# Designing a minibinder for a molybdopterin-guanine dinucleotide biosynthesis protein

The target is a molybdopterin-guanine dinucleotide biosynthesis protein from Actinomycetota: MHASGRIPIVSIVGKSDAGKTTLLEGVVSELAARGYVVATCKHHAHEVDIDVPGKDSWRHARAGARVVMVALPAQLVTIRRLERELTLDEIADEAAREGCDVLVTEGFKRTAKARIEVVRRARSRELISEPDELVALVTDDDGIEAPGVPRFALDDHRGVADFVERTFLGGARDGD

The starting binder has 64 residues: SDDYADKEYIQIEVRSRESLEAARELAFSVAREYFGGGRVSVQEQAILRDGAMVVLFLTRPRRR

Predicted complex (target, then binder):
Amino acid sequence: MHASGRIPIVSIVGKSDAGKTTLLEGVVSELAARGYVVATCKHHAHEVDIDVPGKDSWRHARAGARVVMVALPAQLVTIRRLERELTLDEIADEAAREGCDVLVTEGFKRTAKARIEVVRRARSRELISEPDELVALVTDDDGIEAPGVPRFALDDHRGVADFVERTFLGGARDGD
Amino acid sequence: SDDYADKEYIQIEVRSRESLEAARELAFSVAREYFGGGRVSVQEQAILRDGAMVVLFLTRPRRR
């Protein structure tokens, strides 16, 4: 059982189209294959246009119910009204209550402290993370300076997963 | 991006025994039904455990 706020948060950052989503998917797949329960959270930097008519299942929430649950054969939907936007720590606490070992994020540039930055030279050659936030660099550009920080190729999802496991999960798979 | 009373905050959670893709598709379908249109800001959480769990945290200005 995880205490509130104790699971690590690892943030994948980088410029638009640097390959953040591809890296996230690969690292998550590797960690899940190793038996970790992984939560992800993606902040959509741009507003999503949702303009499609749908079914009436949400009408109870629109009518003012604080919580609505809709049970389907293979799915359970819960709609909650909130008083404010949740912080990343609060989202991690929810993941911890679900038994997750780690939260891997994308798109939370201003709130992330442990950043894995992706730099693809076709997109950019500059780091966006502060030195004390950057824990790993994933890049195809040998010229990027990041002293004291491990570096990985863009497609080295296994290597990045090894790093996350070693650094944040303490080799928690019973490895001493 | 402001959290003052002129904004609406909704959490939509979908637990699915099928797949992450199915859970995600349903979650966004519910969001479309709830808002009926317009632009929203989304924080999308996904958990892979005994099936899939997707949580959307959605924010939109309230109607005037």

Every structure and binding effect here is predicted; none comes from a measurement.

## The site

The starting binder pairs backbone to backbone with two stretches of the target. Its strand 1 follows target A74 to L82, and its strand 2 follows target T40 to H44. Its helix lies against target W58, V77 and I79, while strand 3 reaches target I91 and E98. Mutations always refer to the binder.

## The paired strands and the loop after the helix

Problem: Does L48M give better predicted affinity than the starting design?

Solution: No, about equal affinity, so L48 stays. On strand 2, leucine and methionine both merely graze target V37 and V38.

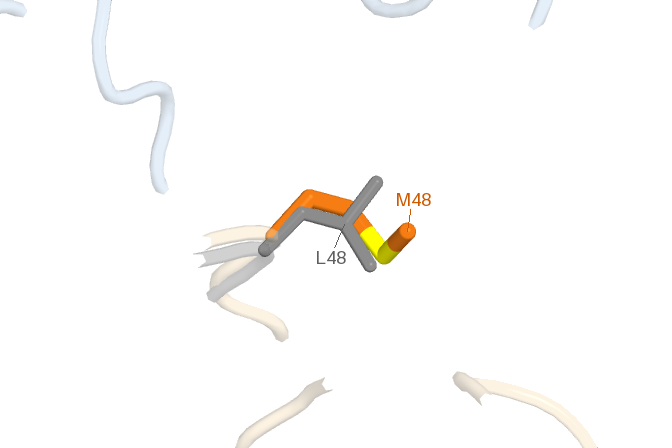
L48M, with no target residue near enough to draw; close-ups show old side chains in gray, new ones in orange and target residues in blue. Each close-up shows one of several predicted models, with close polar atoms joined by dashes; only those that persist from model to model count as bonds in the text.

Problem: Evaluate how Q11M with Q43I compares with the running best.

Solution: The pair probably outperforms it and is carried forward. On strand 1, M11 keeps the backbone hydrogen bond to target R80 and contact with L82, and adds packing against R80. On strand 2, I43 gives up a hydrogen bond to target E85 but adds I91 to its neighbors H43 and F108. Hydrophobic side chains plausibly suit these spots, though neither mutation can take sole credit.

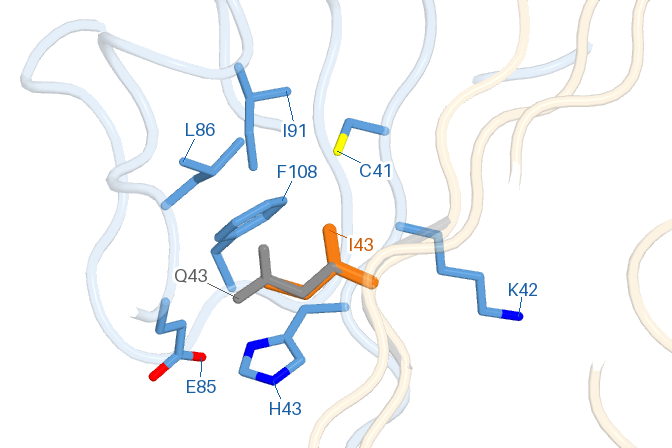
Q43I among target H43, E85, I91 and F108.

Problem: Determine whether predicted binding rises after G37F.

Solution: No, it stays flat, and G37 remains. The loop glycine only brushes target I50 and D51. Phenylalanine rests against D51 and makes a backbone hydrogen bond to I50, yet these contacts bring no evident benefit.

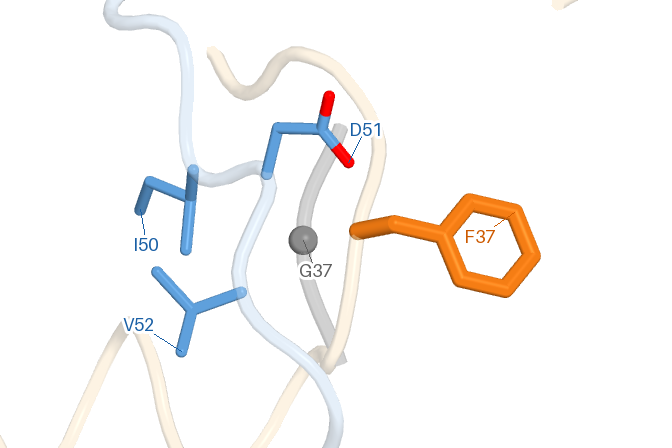
G37F beside target I50, D51 and V52.

Problem: Does Q45S improve predicted affinity?

Solution: No, it is about equal, so Q45 stays. Glutamine on strand 2 hydrogen-bonds to the backbone of target I91, and the shorter serine to that of T40. One bond may simply replace the other.

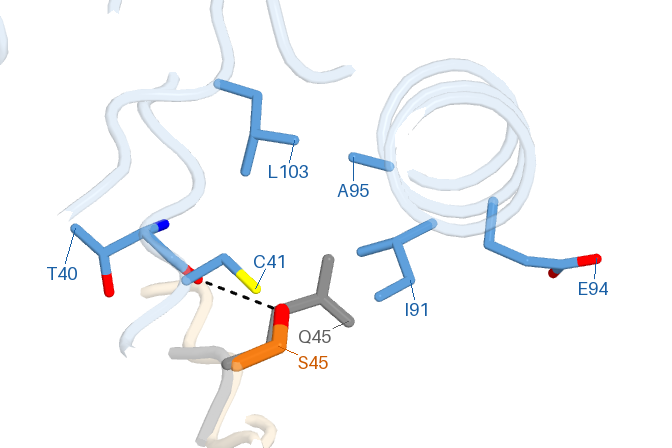
Q45S near target T40, I91 and A95.

Problem: Evaluate how V42A affects the binder.

Solution: It probably matches the running best, which keeps V42. Alanine loses contact with target V48 but retains the packing and backbone bond with H44, suggesting that strand pairing matters more here than bulk.

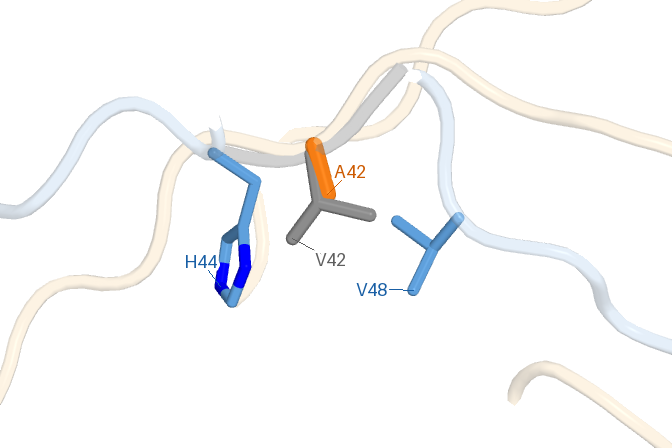
V42A with target H44 and V48.

Problem: Determine whether modelled binding rises after F28L with R39S.

Solution: No, it falls, and both are dropped. In the helix, F28 skims target H44, whereas leucine finds no lasting partner. In the loop, serine settles against target E47, replacing arginine's faint contact with V48 and D49. These small changes do not explain the decline.

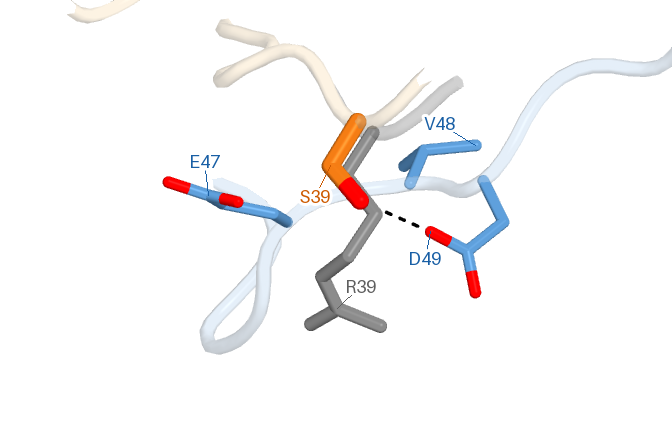
R39S near target E47, V48 and D49.

## The helix and the strands beside it

Problem: Does F28Y give better predicted affinity?

Solution: No, about equal, so F28 stays. Tyrosine preserves the aromatic ring and its glancing contact with target H44, although binder E44 loses its hydrogen bond to that histidine.

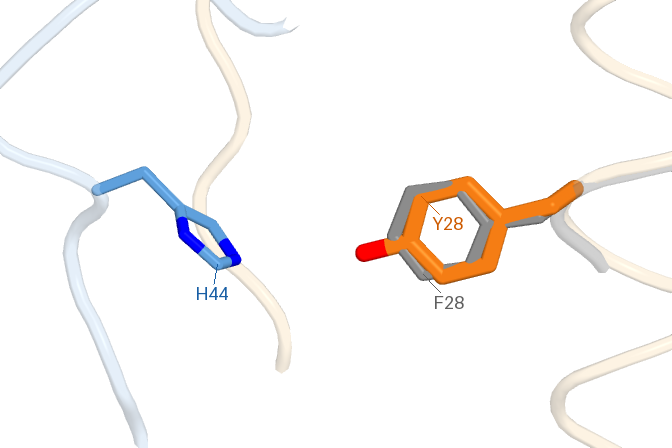
F28Y beside target H44.

Problem: Evaluate M11K together with G37L.

Solution: They probably match the running best and are not kept. K11 trades packing on target R80 for a salt bridge to E94, perhaps an even exchange. L37 hardly reaches target I50.

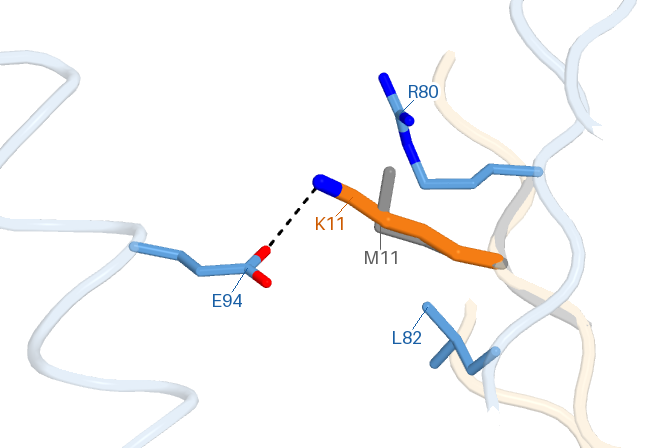
M11K with target R80, L82 and E94.

Problem: Determine whether predicted binding rises after E8V with E44L.

Solution: No, it falls sharply, and both are discarded. In the running best, E8 on strand 1 forms salt bridges with target R62 and R81, while E44 on strand 2 pairs with the backbone of target K42 and hydrogen-bonds to H44. Hydrophobic replacements cannot supply those side-chain bonds, but the variant has no reliable pose, so the cause is uncertain.

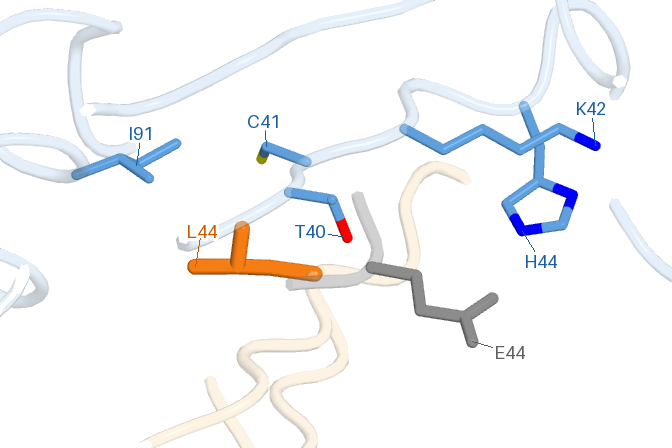
E44L laid onto the earlier design's pose, near target T40, K42 and H44.

Problem: Does Y9F with I12L improve modelled affinity?

Solution: No, it is about equal, and neither is kept. On strand 1, F9 lies along target L82 to E85 just as tyrosine does, so the hydroxyl looks dispensable. L12 sits more loosely against target I79, and binder V30 loses touch with it too.

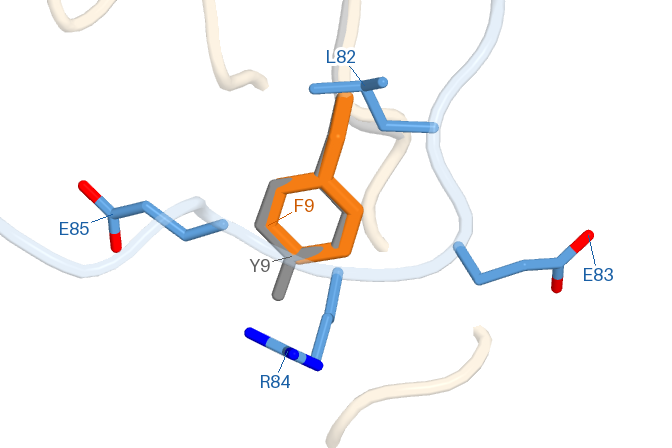
Y9F along target L82, E83, R84 and E85.

Problem: Evaluate how R39T affects the binder.

Solution: It probably matches the running best, so R39 stays. Threonine leaves target V48 and D49 for E47, as serine did. That casts suspicion on F28L in the earlier pair, without proving it responsible.

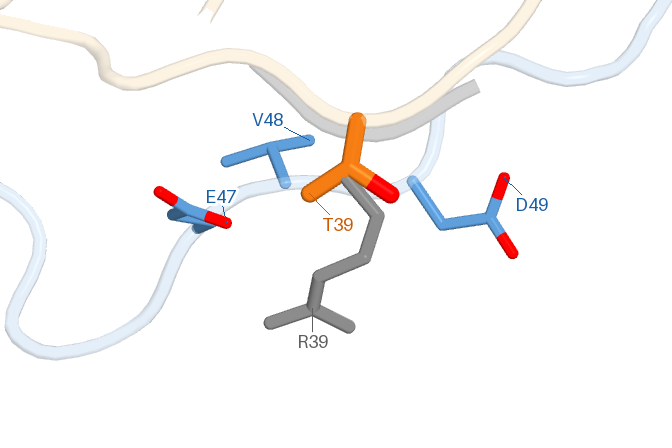
R39T near target E47, V48 and D49.

Problem: Determine whether predicted binding rises after E44D with R63Y.

Solution: No, it falls, and both are dropped. The shorter D44 loses its bonds to target K42 and H44. It instead bonds to H43 and K109, but sits near the similarly charged E85. Strand 2 slips, with binder I43 replacing V42 as the backbone partner of target H44. Position 63 has no stable contact either way, so this slippage is the likelier cause.

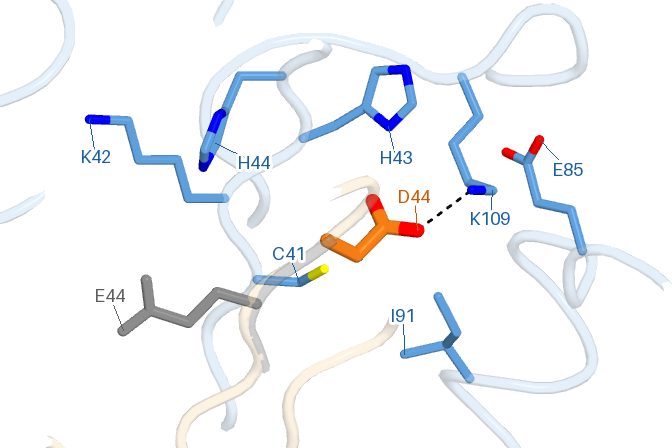
E44D among target K42, H43, H44, E85 and K109.

Problem: Does Y9M with V42D give better predicted affinity?

Solution: No, poorer affinity, so neither is kept. M9 holds its backbone bond to target L82 but no longer packs against L82 or E83. D42 exchanges its backbone pairing with target H44 for a hydrogen bond to H43, and brings negative charge near E85. Either the reduced packing or the repulsion could be costly.

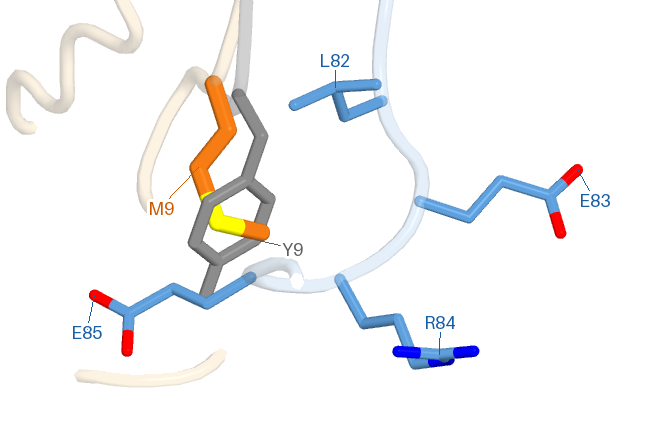
Y9M along target L82, E83, R84 and E85.

Problem: Evaluate R32N together with G36L.

Solution: They probably match the running best, which is unchanged. In the helix, N32 touches target I50 as arginine does. In the loop, L36 leans on target R62, where glycine only brushes P53 and R59.

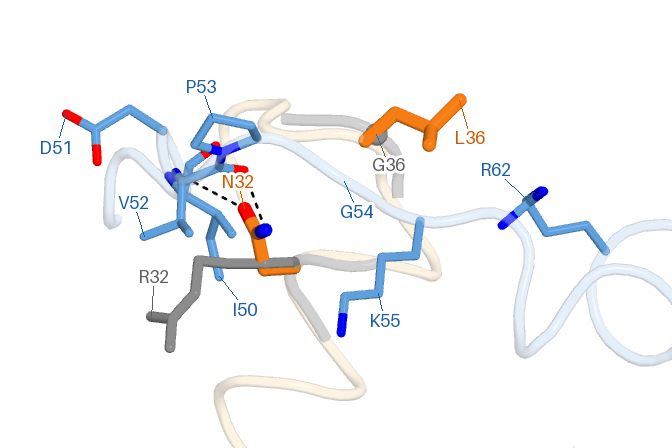
R32N and G36L near target I50, P53 and R62.

## Around target E98, Q75 and W58

Problem: Determine whether modelled binding rises after E13K with E18L.

Solution: Yes, it rises, and both join the running best. On strand 1, K13 keeps the backbone bond to target T78 and adds a salt bridge to E98. In the following loop, L18 touches target A74 as glutamate did, and binder S16 now packs against and hydrogen-bonds to target Q75. Reversing the charge beside an acidic patch is an appealing explanation, but neither mutation is tested alone.

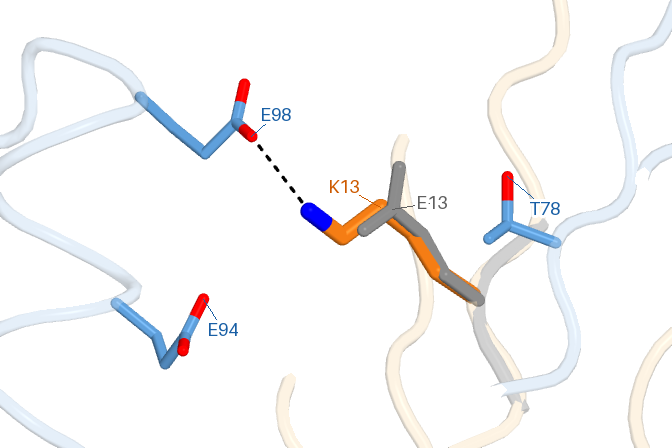
E13K with target T78, E94 and E98.

Problem: Does E8D with E33A improve predicted affinity?

Solution: No, it is about equal, and neither is kept. Position 8 now lacks a persistent contact with either acid, so its earlier salt bridges look inessential. In the helix, A33 loses a hydrogen bond to target W58 but still packs against it, which may suffice.

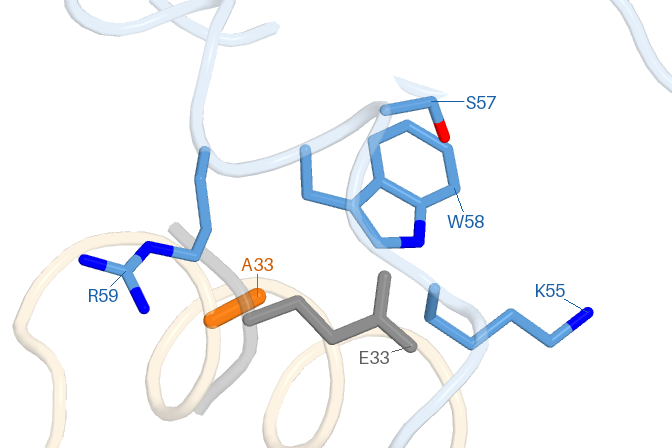
E33A near target K55, S57, W58 and R59.

Problem: Evaluate S16D together with R32M.

Solution: The pair probably underperforms the running best by a wide margin and is discarded. S16, at the end of strand 1, bonds to target Q75, while R32 rests on target I50 and V52. No trustworthy pose emerges for the variant. Since position 32 tolerated asparagine, a charge forced against Q75 is a reasonable but unproven suspect.

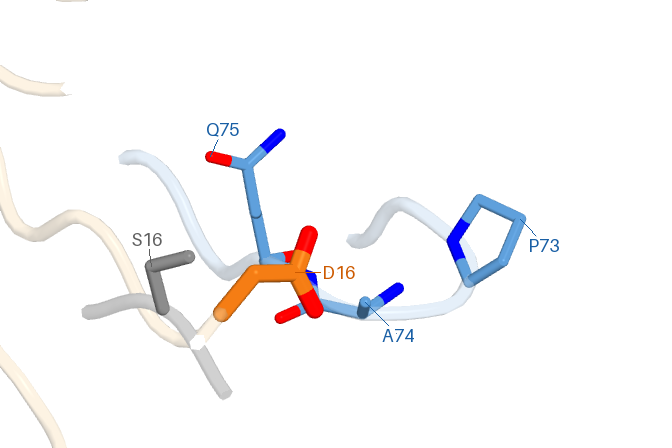
S16D laid onto the earlier design's pose, near target P73, A74 and Q75.

Problem: Determine whether predicted binding rises after M53V.

Solution: Yes, it rises, and V53 is carried forward. Both residues pack against target E98 from strand 3, so the visible gains lie elsewhere. Binder K13 adds a salt bridge to target E94, L18 reaches target Q75, and Q45 meets target A95. Compact, branched valine favors strands and may help the sheet settle.

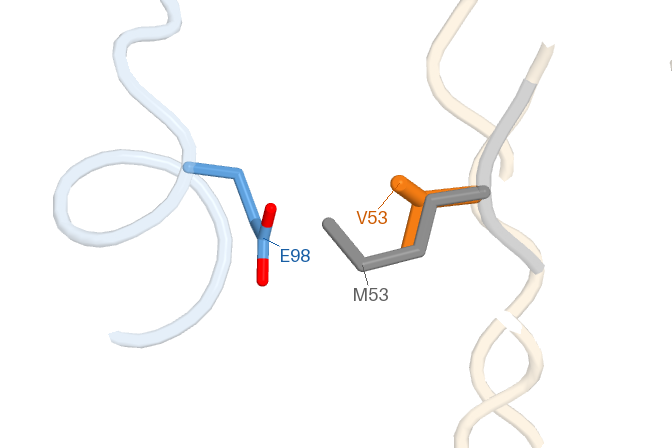
M53V beside target E98.

Problem: Does Y4D with L26Q give better predicted affinity?

Solution: No, about equal, so neither is kept. Loop position 4 makes no lasting contact in either form. In the helix, Q26 keeps target Q75 and swaps V77 for W58, while binder L18 loses Q75.

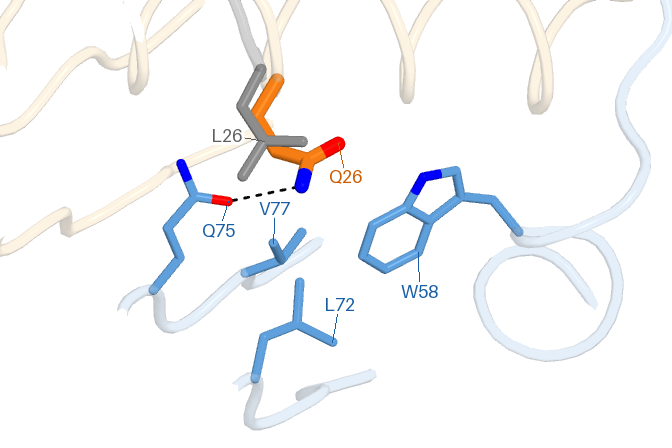
L26Q among target W58, L72, Q75 and V77.

## What this target wants

The best design carries Q11M, E13K, E18L, Q43I and M53V, and is predicted to bind far better than the start: SDDYADKEYIMIKVRSRLSLEAARELAFSVAREYFGGGRVSVIEQAILRDGAVVVLFLTRPRRR

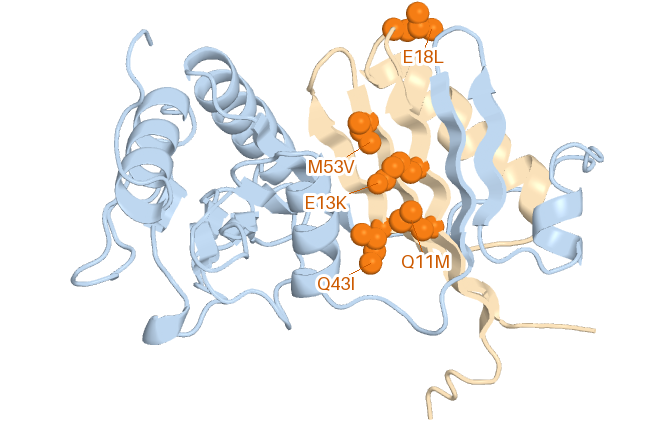
The final complex, with the target in pale blue, the binder in pale orange and changed side chains as orange spheres.

The predictions favor backbone pairing on both sides: binder positions 9 to 17 along target L82 to A74, and 42 to 46 along target H44 to T40.

On strand 1, they favor an aromatic ring at 9, a long side chain at 11, and positive charges at 13 and 15 facing the acidic patch of target E94 and E98. Near target Q75, the best design has serine at 16 and leucine at 18. On strands 2 and 3, the preference is for a small nonpolar residue at 42, a hydrophobic one at 43 against target I91 and F108, glutamate at 44 and valine at 53. The helix covers target W58, V77 and I79, and tolerates several substitutions.

The changes to avoid are aspartate at 16 or 42, leucine or aspartate at 44, and loss of the ring at 9 or 28. Each appears only alongside another mutation, so these warnings are inferences. Extra contacts from loop positions 36, 37 and 39 bring no predicted gain.